# Designing a nanobody against a putative secreted protein from Pseudomonadota

The target is a putative secreted protein from Pseudomonadota: MTPVQVSPSFFISSQIAPEDVTALAEQGFVALINNRPDGEAPDQPDSMDIEAAARAAGLAYLHAPMCGAEISLADVERIHDLTEQATGKVLGFCRSGARSMLGWALARSEDLPADELIALARGAGHDLSQWRSVFDARYAAHG

The starting nanobody, numbered sequentially rather than by an antibody scheme: EVQLVESGGGVVQPGGSLRLSCVASRIIDDNSGMAWYRQTPGNQRDWLATIISPTRILYADSVKGRFTVSRDNAKNTVYLQMNSLRPEDTALYYCRDSQGGYWGQGTLVTVSS

Predicted complex (target, then binder):
Amino acid sequence: MTPVQVSPSFFISSQIAPEDVTALAEQGFVALINNRPDGEAPDQPDSMDIEAAARAAGLAYLHAPMCGAEISLADVERIHDLTEQATGKVLGFCRSGARSMLGWALARSEDLPADELIALARGAGHDLSQWRSVFDARYAAHG
Amino acid sequence: EVQLVESGGGVVQPGGSLRLSCVASRIIDDNSGMAWYRQTPGNQRDWLATIISPTRILYADSVKGRFTVSRDNAKNTVYLQMNSLRPEDTALYYCRDSQGGYWGQGTLVTVSS
């Protein structure tokens, strides 16, 4: 897999394996966000195995599973806090990267305008324009 | 805490040019992202451009082709070159760190005949 850059510090990818984590650390990644629920495919690595590899390599790890576009407000907040506090690159992943793209955009919508989020997503190959009204509402509510 | 200071604003005739500067309090490098916004009274801030990497800069459609962003890491500074200015470009202009940090005071650009 190859990380796709969304912003200066945020990247997305398809499913990673525990064996990928050392190379990611060498590329300057300091945190991983797994947006894929366990058990979606028979050959899918368990989140706990990736977490163990992340811990061994010194990376922060967050499992914030998304079923389609459904994500808890608590997990949105955790993504926001982790990405805000990170001192290096952050990788979000799921099956294809699409849920990770949306989860990050939801988290950042409290402090980035919708037009910016949609442009960033398009640069990474994802169309989030249907989410504009949600992004606008979150931006207006937080400032 | 990152502090950003915008400067270079002023009064200019339609069709004119200005270059705005944004000086950061922290060292900026290839991993540092900066974005430009503007605001008119009573409105939310409009996004103008975001530096993703030294070679990848995204622009809002409203300014694409007229505004150019560049970076000078040695001077800890990001620039916004604004060409072919129009009265609707009159606004308070802000730069901001990609981590979503604090807003500065901005620099006022007035385009009037």

All structures and binding outcomes here are computed, and none has been tested in the lab.

## CDR2 and its partners

Problem: In the binder's CDR2, Ile52 rests against target Gln5, Ser7 and Leu120 and makes a backbone hydrogen bond to Gln5. Binder Arg56 bonds to that glutamine's backbone. What does Ile52→Val/Arg56→Lys do?

Solution: The candidate is predicted to bind better and becomes the running best. Val52 keeps the same partners except Leu120, while Lys56 touches target Gly123 and bonds to its backbone. Smaller side chains may fit more easily, though the two edits' effects cannot be separated here.

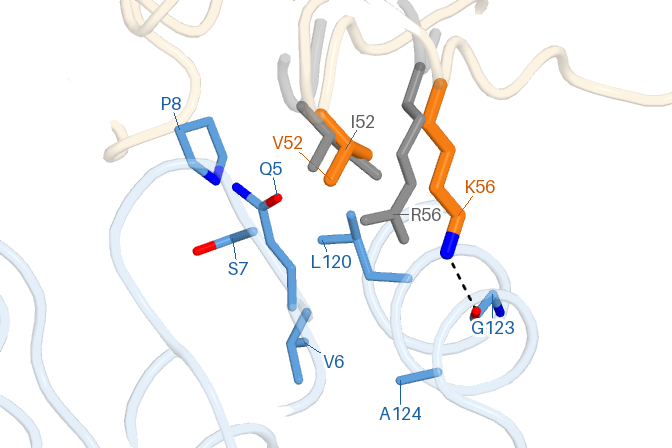
Ile52→Val/Arg56→Lys near target Gln5, Ser7, Leu120 and Gly123, with old side chains gray, new ones orange and target residues blue. These views use one predicted model apiece and draw its polar contacts as dashes; some don't hold up in repeat predictions, and the text doesn't count them.

Problem: Binder Ser53 grazes target Gln5, and binder Leu58 lies against target Ala119 and Leu120. How does Ser53→Thr/Leu58→Arg fare?

Solution: It underperforms badly in silico and is dropped. No reliable bound arrangement emerges. A charged arginine may be a poor match for that nonpolar patch, but the threonine could also contribute.

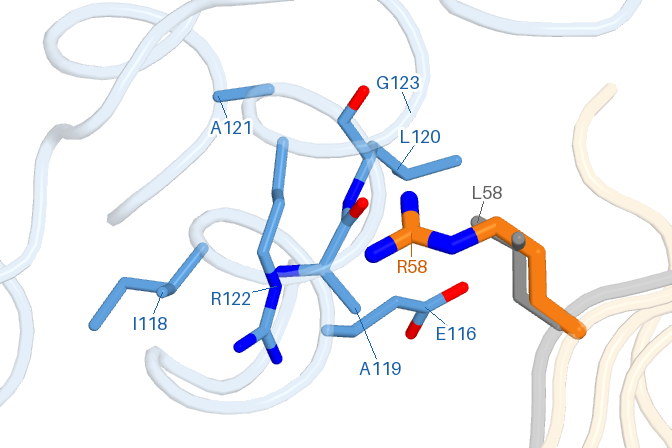
Leu58→Arg overlaid on the earlier design's pose, near target Glu116, Ala119 and Leu120.

## Along CDR3

Problem: Binder Arg96 hydrogen-bonds to the backbone of target Asp111. What happens with Arg96→Val?

Solution: Binding is predicted to be far worse, and the running best stands. The modeled placement is too uncertain to read contacts from, but valine's short hydrocarbon side chain cannot make arginine's bond, which is a likely cost.

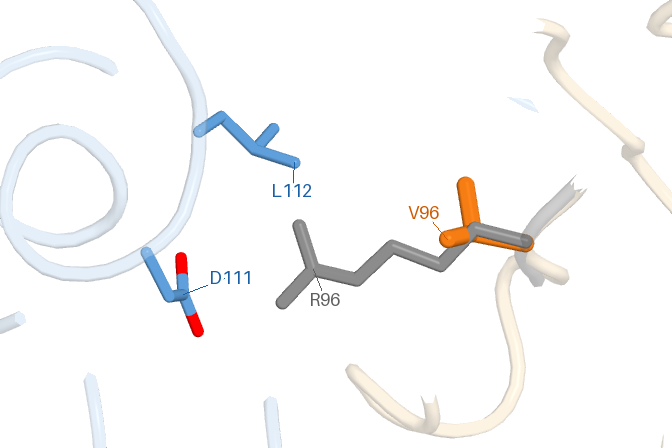
Arg96→Val overlaid on the earlier design's pose, beside target Asp111 and Leu112.

Problem: Binder Gly100 only brushes target Arg108. What comes of adding a side chain through Gly100→Thr?

Solution: Predicted binding is essentially unchanged, so glycine stays. Thr100 finds no lasting partner on the target, which may be why it matters so little.

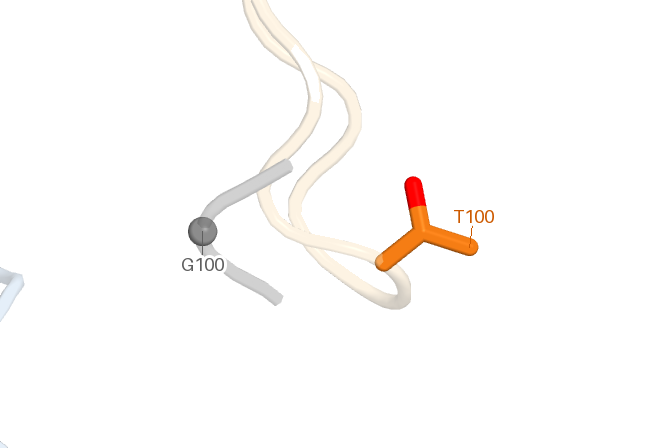
Gly100→Thr with the old binder overlaid on the new pose and no target residue near enough to draw.

Problem: Binder Gln99 hydrogen-bonds to target Ser9, while its neighbor Gly100 lightly touches target Arg108. How does Gln99→Arg/Gly100→Asn compare?

Solution: The pair is predicted to destabilize the complex and is set aside. Arg99 bonds to the backbone of target Ala86 instead, and Asn100 makes no persistent contact. The change of partner may be a poor trade, though neither edit is isolated.

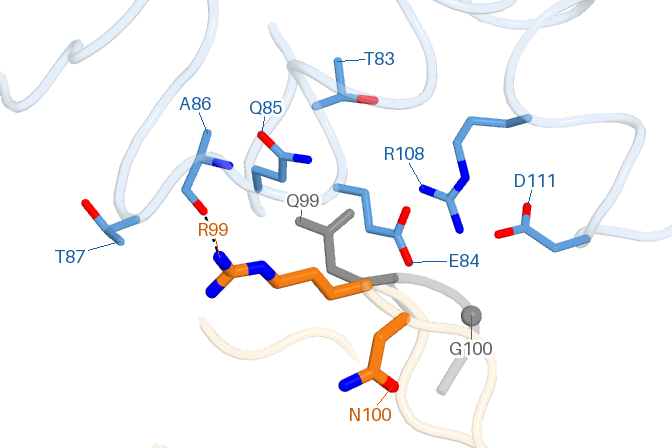
Gln99→Arg/Gly100→Asn with target Ala86, Arg108 and Asp111.

## CDR1, CDR2 and the target helix

Problem: Binder Gly33, in CDR1, skims target Pro8, while binder Leu58 covers Ala119 and Leu120 on a target helix. What follows from Gly33→Ser/Leu58→His?

Solution: This candidate is predicted to bind far worse and is discarded. Ser33 meets Pro8, and His58 keeps leucine's partners. Binder Lys56 gains a bond to target Gln5's backbone, but binder Val52 loses its bond to Gln5, and binder Tyr37 stops leaning on target Glu116. Added polarity on a nonpolar surface may be the cause, through either edit.

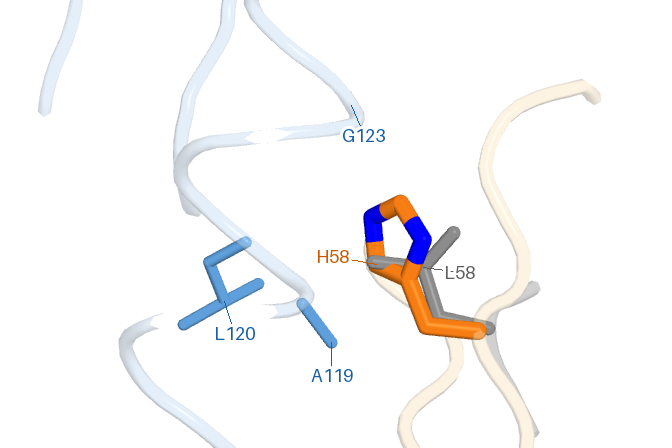
Leu58→His beside target Ala119, Leu120 and Gly123.

Problem: Binder Ala35 and Gly100 make only glancing contact with target Glu116 and Arg108, respectively. What is the effect of Ala35→Val/Gly100→Ser?

Solution: It underperforms in silico, and neither edit is kept. Val35 still hardly reaches Glu116, and Ser100 has no stable partner. Two hydrogen bonds disappear, from binder Thr50 to target Glu116 and from binder Arg96 to target Asp111's backbone. Perhaps the added bulk nudges these neighbors out of position.

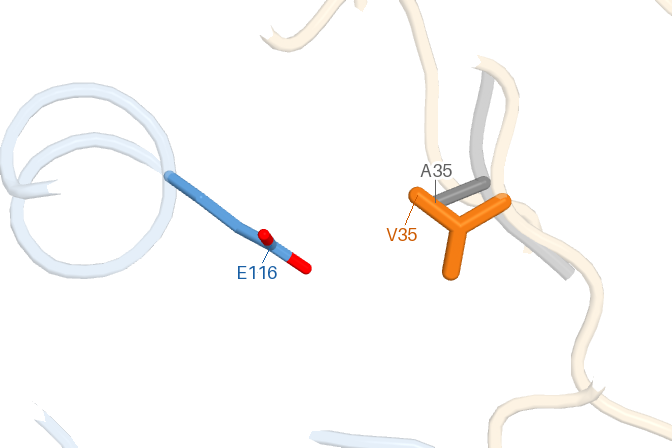
Ala35→Val next to target Glu116.

Problem: Binder Thr50 hydrogen-bonds to target Glu116. How does the complex respond to Thr50→His?

Solution: The edit is predicted to destabilize it, so threonine remains. His50 keeps the bond and adds contact with target Leu120, so the contacts alone do not explain the decline.

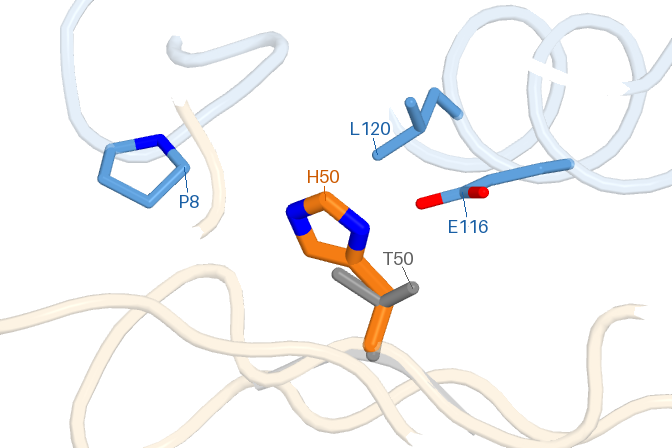
Thr50→His with target Pro8, Glu116 and Leu120.

Problem: Binder Val52 sits against target Gln5 and Ser7, with a backbone hydrogen bond to Gln5. What does Val52→His bring?

Solution: Predicted binding is much worse, and valine is retained. The candidate has no dependable bound pose. Since isoleucine and valine both fit here, the site may prefer a branched nonpolar side chain to a polar ring.

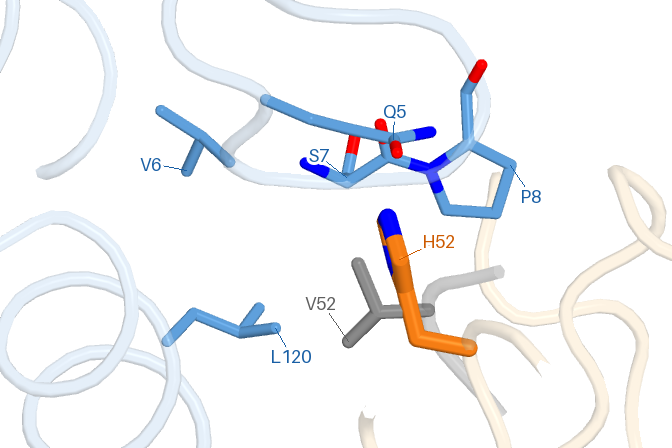
Val52→His near target Gln5, Ser7 and Leu120.

Problem: Binder Gly33 has no side chain and scarcely reaches target Pro8. What happens with Gly33→Met?

Solution: The candidate outperforms in silico and becomes the running best. Met33 nestles against target Pro8, Leu112 and Leu120, probably filling a nonpolar space that glycine and serine are too small to span. Binder Lys56 adds a bond to target Gln5's backbone, binder Arg96 meets target Pro113, and binder Ser98 bonds to target Glu116. The binder's Tyr37 packing and Val52 backbone bond are lost, as in the Ser33 candidate, so those losses alone seem tolerable.

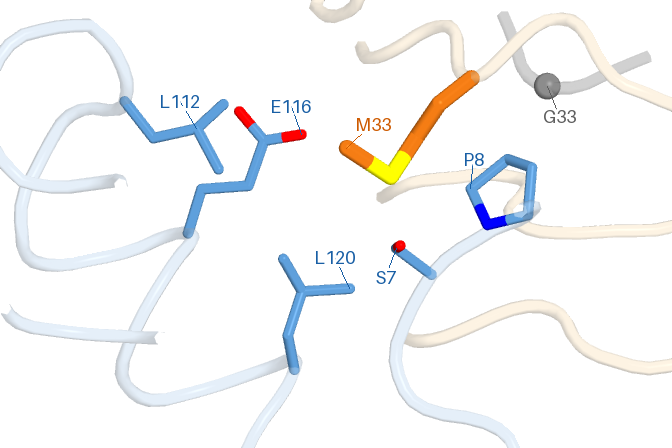
Gly33→Met among target Pro8, Leu112, Glu116 and Leu120.

## The polar side chains of CDR2 and CDR3

Problem: Binder Lys56 now bonds to the backbones of target Gln5 and Gly123 and rests on Gly123. What does restoring the original residue, Lys56→Arg, do?

Solution: The reversal is predicted to bind worse and is not adopted. Arg56 still touches Gly123 but bonds to the backbones of target Val6 and Leu120. Binder Met33, Val52 and Arg96 lose their packing against target Leu112, Gln5 and Pro113, respectively. Arginine's broader tip may disturb the surrounding fit.

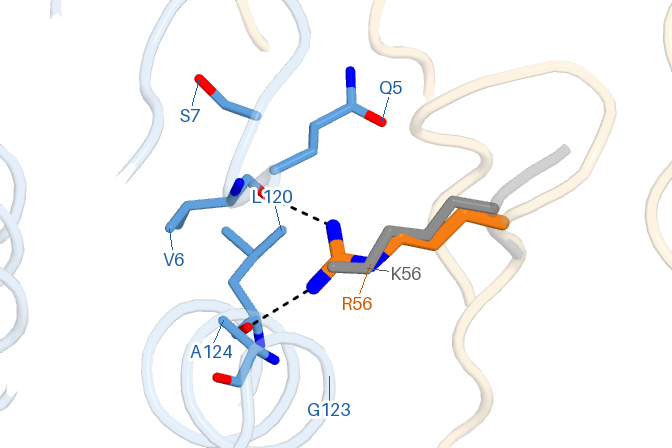
Lys56→Arg with target Gln5, Val6, Leu120 and Gly123.

Problem: In the running best, binder Gly100 has no consistent contact with the target. How does Gly100→Asn fare alone?

Solution: It is predicted to stabilize the complex and joins the running best. Asn100 has no consistent contact either, leaving the gain unexplained. The result casts suspicion on Arg99 in the earlier pairing, although that candidate also lacks Met33.

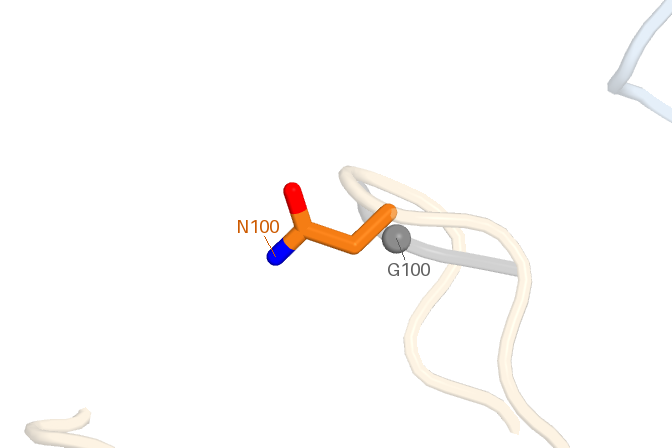
Gly100→Asn, with no target residue close enough to show.

Problem: Binder Arg96 bonds to the backbone of target Asp111 and lies along target Pro113. What results from Arg96→Ser?

Solution: The candidate is predicted to bind far worse, so arginine stays. Ser96 holds neither contact, and binder Met33, Thr50 and Val52 lose packing against target Leu112, Glu116 and Gln5, respectively. The long arginine may be an anchor that steadies the wider interface.

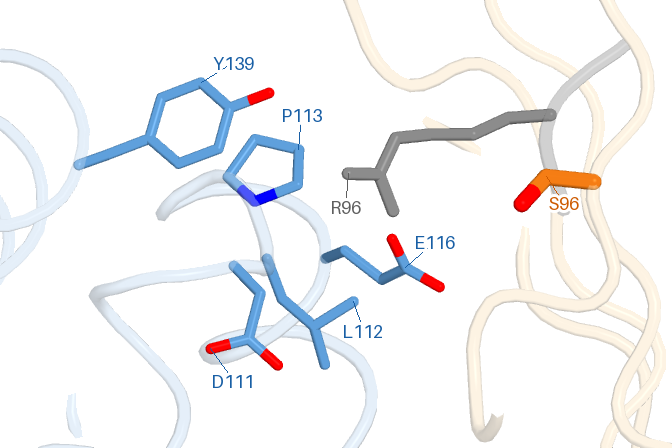
Arg96→Ser near target Asp111, Leu112 and Pro113.

Problem: Binder Ser53 now hydrogen-bonds to target Gln5, while binder Lys56 bridges the backbones of target Gln5 and Gly123 and touches the latter. What about Ser53→Asn/Lys56→Arg?

Solution: Together they underperform in silico, leaving the running best unchanged. Both new residues keep the hydrogen bonds, and binder Gln99 gains one to target Ser9. However, Arg56 no longer rests on Gly123, and binder Met33, Thr50 and Val52 again lose packing against target Leu112, Glu116 and Gln5. An extra bond apparently cannot offset a looser fit.

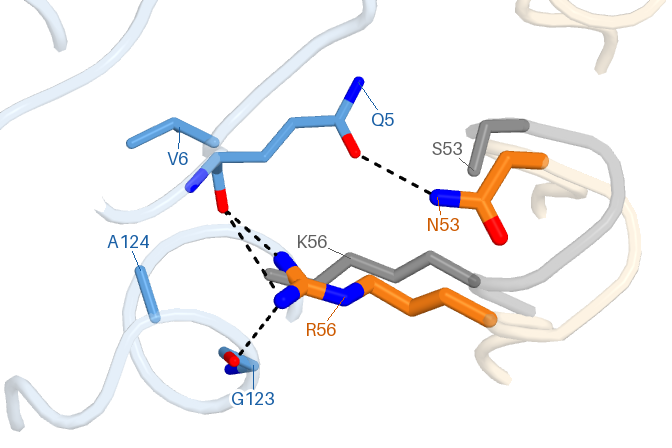
Ser53→Asn/Lys56→Arg beside target Gln5, Val6 and Gly123.

Problem: With Asn100 in the binder, Lys56 still links the backbones of target Gln5 and Gly123 and lies against Gly123. How does Lys56→Arg alone perform in this setting?

Solution: It is predicted to destabilize the complex severely, and lysine is kept. Arg56 reproduces lysine's contacts, and only binder Val52's packing against target Gln5 goes missing, which hardly explains so large a drop. The result does suggest that arginine could account for the previous candidate's decline.

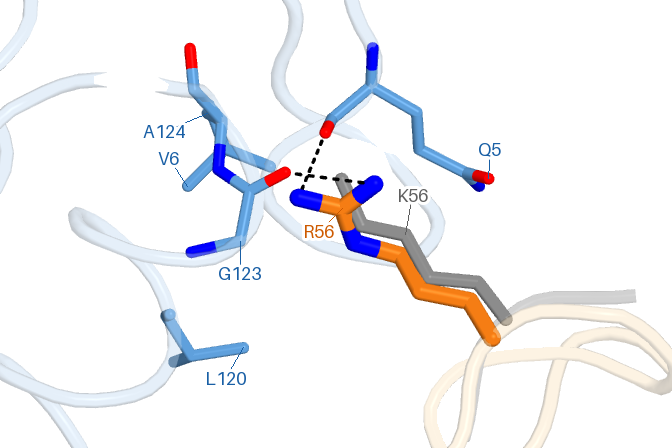
Lys56→Arg near target Gln5, Leu120 and Gly123.

Problem: Binder Asp30, in CDR1, has no regular target partner, and binder Ser53 bonds to target Gln5. Where does Asp30→Ser/Ser53→Asn lead?

Solution: Binding is predicted to be worse, and both edits are left behind. Ser30 just grazes target Pro8, Asn53 keeps the Gln5 bond, and binder Gln99 bonds to target Ser9. Meanwhile, binder Met33, Thr50 and Lys56 lose packing against target Leu112, Glu116 and Gly123, respectively. A looser fit is again plausible, and either edit could cause it.

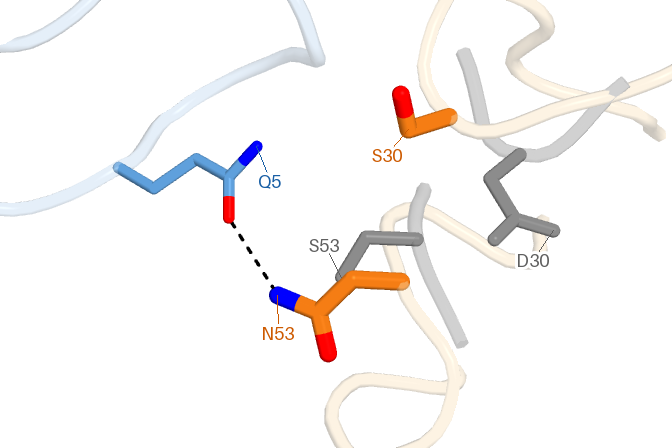
Asp30→Ser/Ser53→Asn with target Gln5.

Problem: Binder Arg96 holds its bond to target Asp111's backbone and its contact with target Pro113. What does Arg96→Val do now that the binder carries Met33 and Asn100?

Solution: It underperforms the running best in silico and is not carried forward. Val96 makes no sustained target contact, and binder Trp47 slips off target Asp115. Like serine, valine probably lacks the reach this position needs.

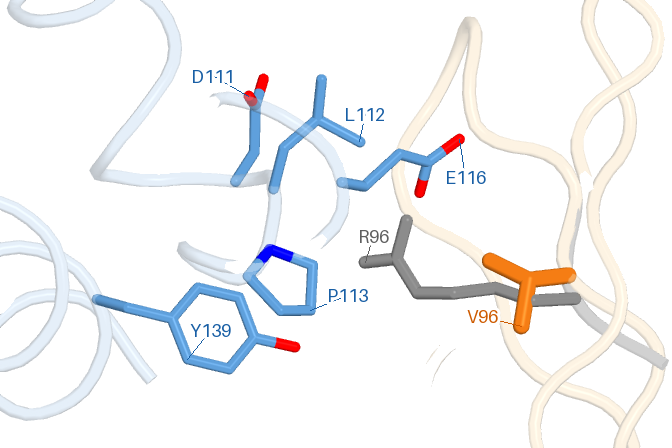
Arg96→Val near target Asp111, Pro113 and Glu116.

## The whole interface

The overall best carries Gly33→Met/Ile52→Val/Arg56→Lys/Gly100→Asn and is predicted to bind far better than the starting nanobody, with a confidently modeled interface.

Its sequence is: EVQLVESGGGVVQPGGSLRLSCVASRIIDDNSMMAWYRQTPGNQRDWLATIVSPTKILYADSVKGRFTVSRDNAKNTVYLQMNSLRPEDTALYYCRDSQNGYWGQGTLVTVSS

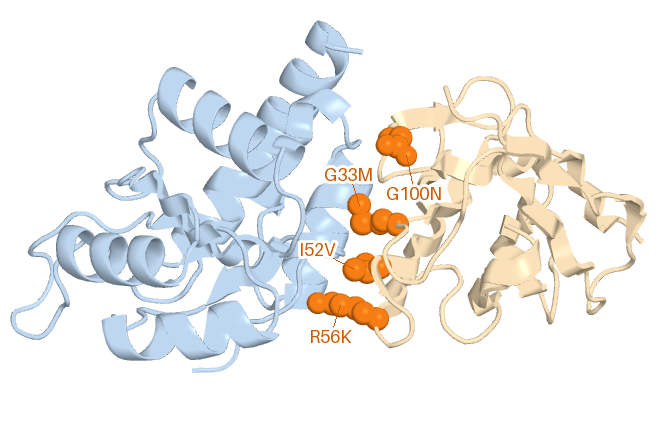
The final complex, with the target pale blue, the binder pale orange and the side chains that differ from the start as orange spheres.

The predictions favor a binder that covers the target's nonpolar surface with well-fitted side chains. That means a long, flexible methionine at binder position 33 against target Ser7, Pro8, Leu112 and Leu120, a compact valine at 52 against target Gln5 and Ser7, and leucine at 58 over target Ala119 and Leu120. The binder's framework adds two aromatics, Tyr37 on target Pro113 and Trp47 along target Asp115, Glu116 and Ala119.

Hydrogen bonds complete the modeled fit. Target Glu116 accepts them from the hydroxyl-bearing binder residues Tyr37, Thr50 and Ser98. The backbone of Ser98 also bonds to target Arg108, and binder Ser53 bonds to target Gln5. Long basic side chains reach the target's backbone, with arginine favored at binder position 96 for Asp111, and lysine at 56 for Gln5 and Gly123. Asparagine at 100 is favored alongside Met33, though it has no steady partner on the target.

The predictions argue against shortening binder Arg96, putting arginine at 56, or placing histidine at 50 or 52. Polar or charged replacements for binder Leu58 also look risky, although they appear only in paired edits. More generally, they disfavor gaining a peripheral hydrogen bond at the cost of packing across the interface.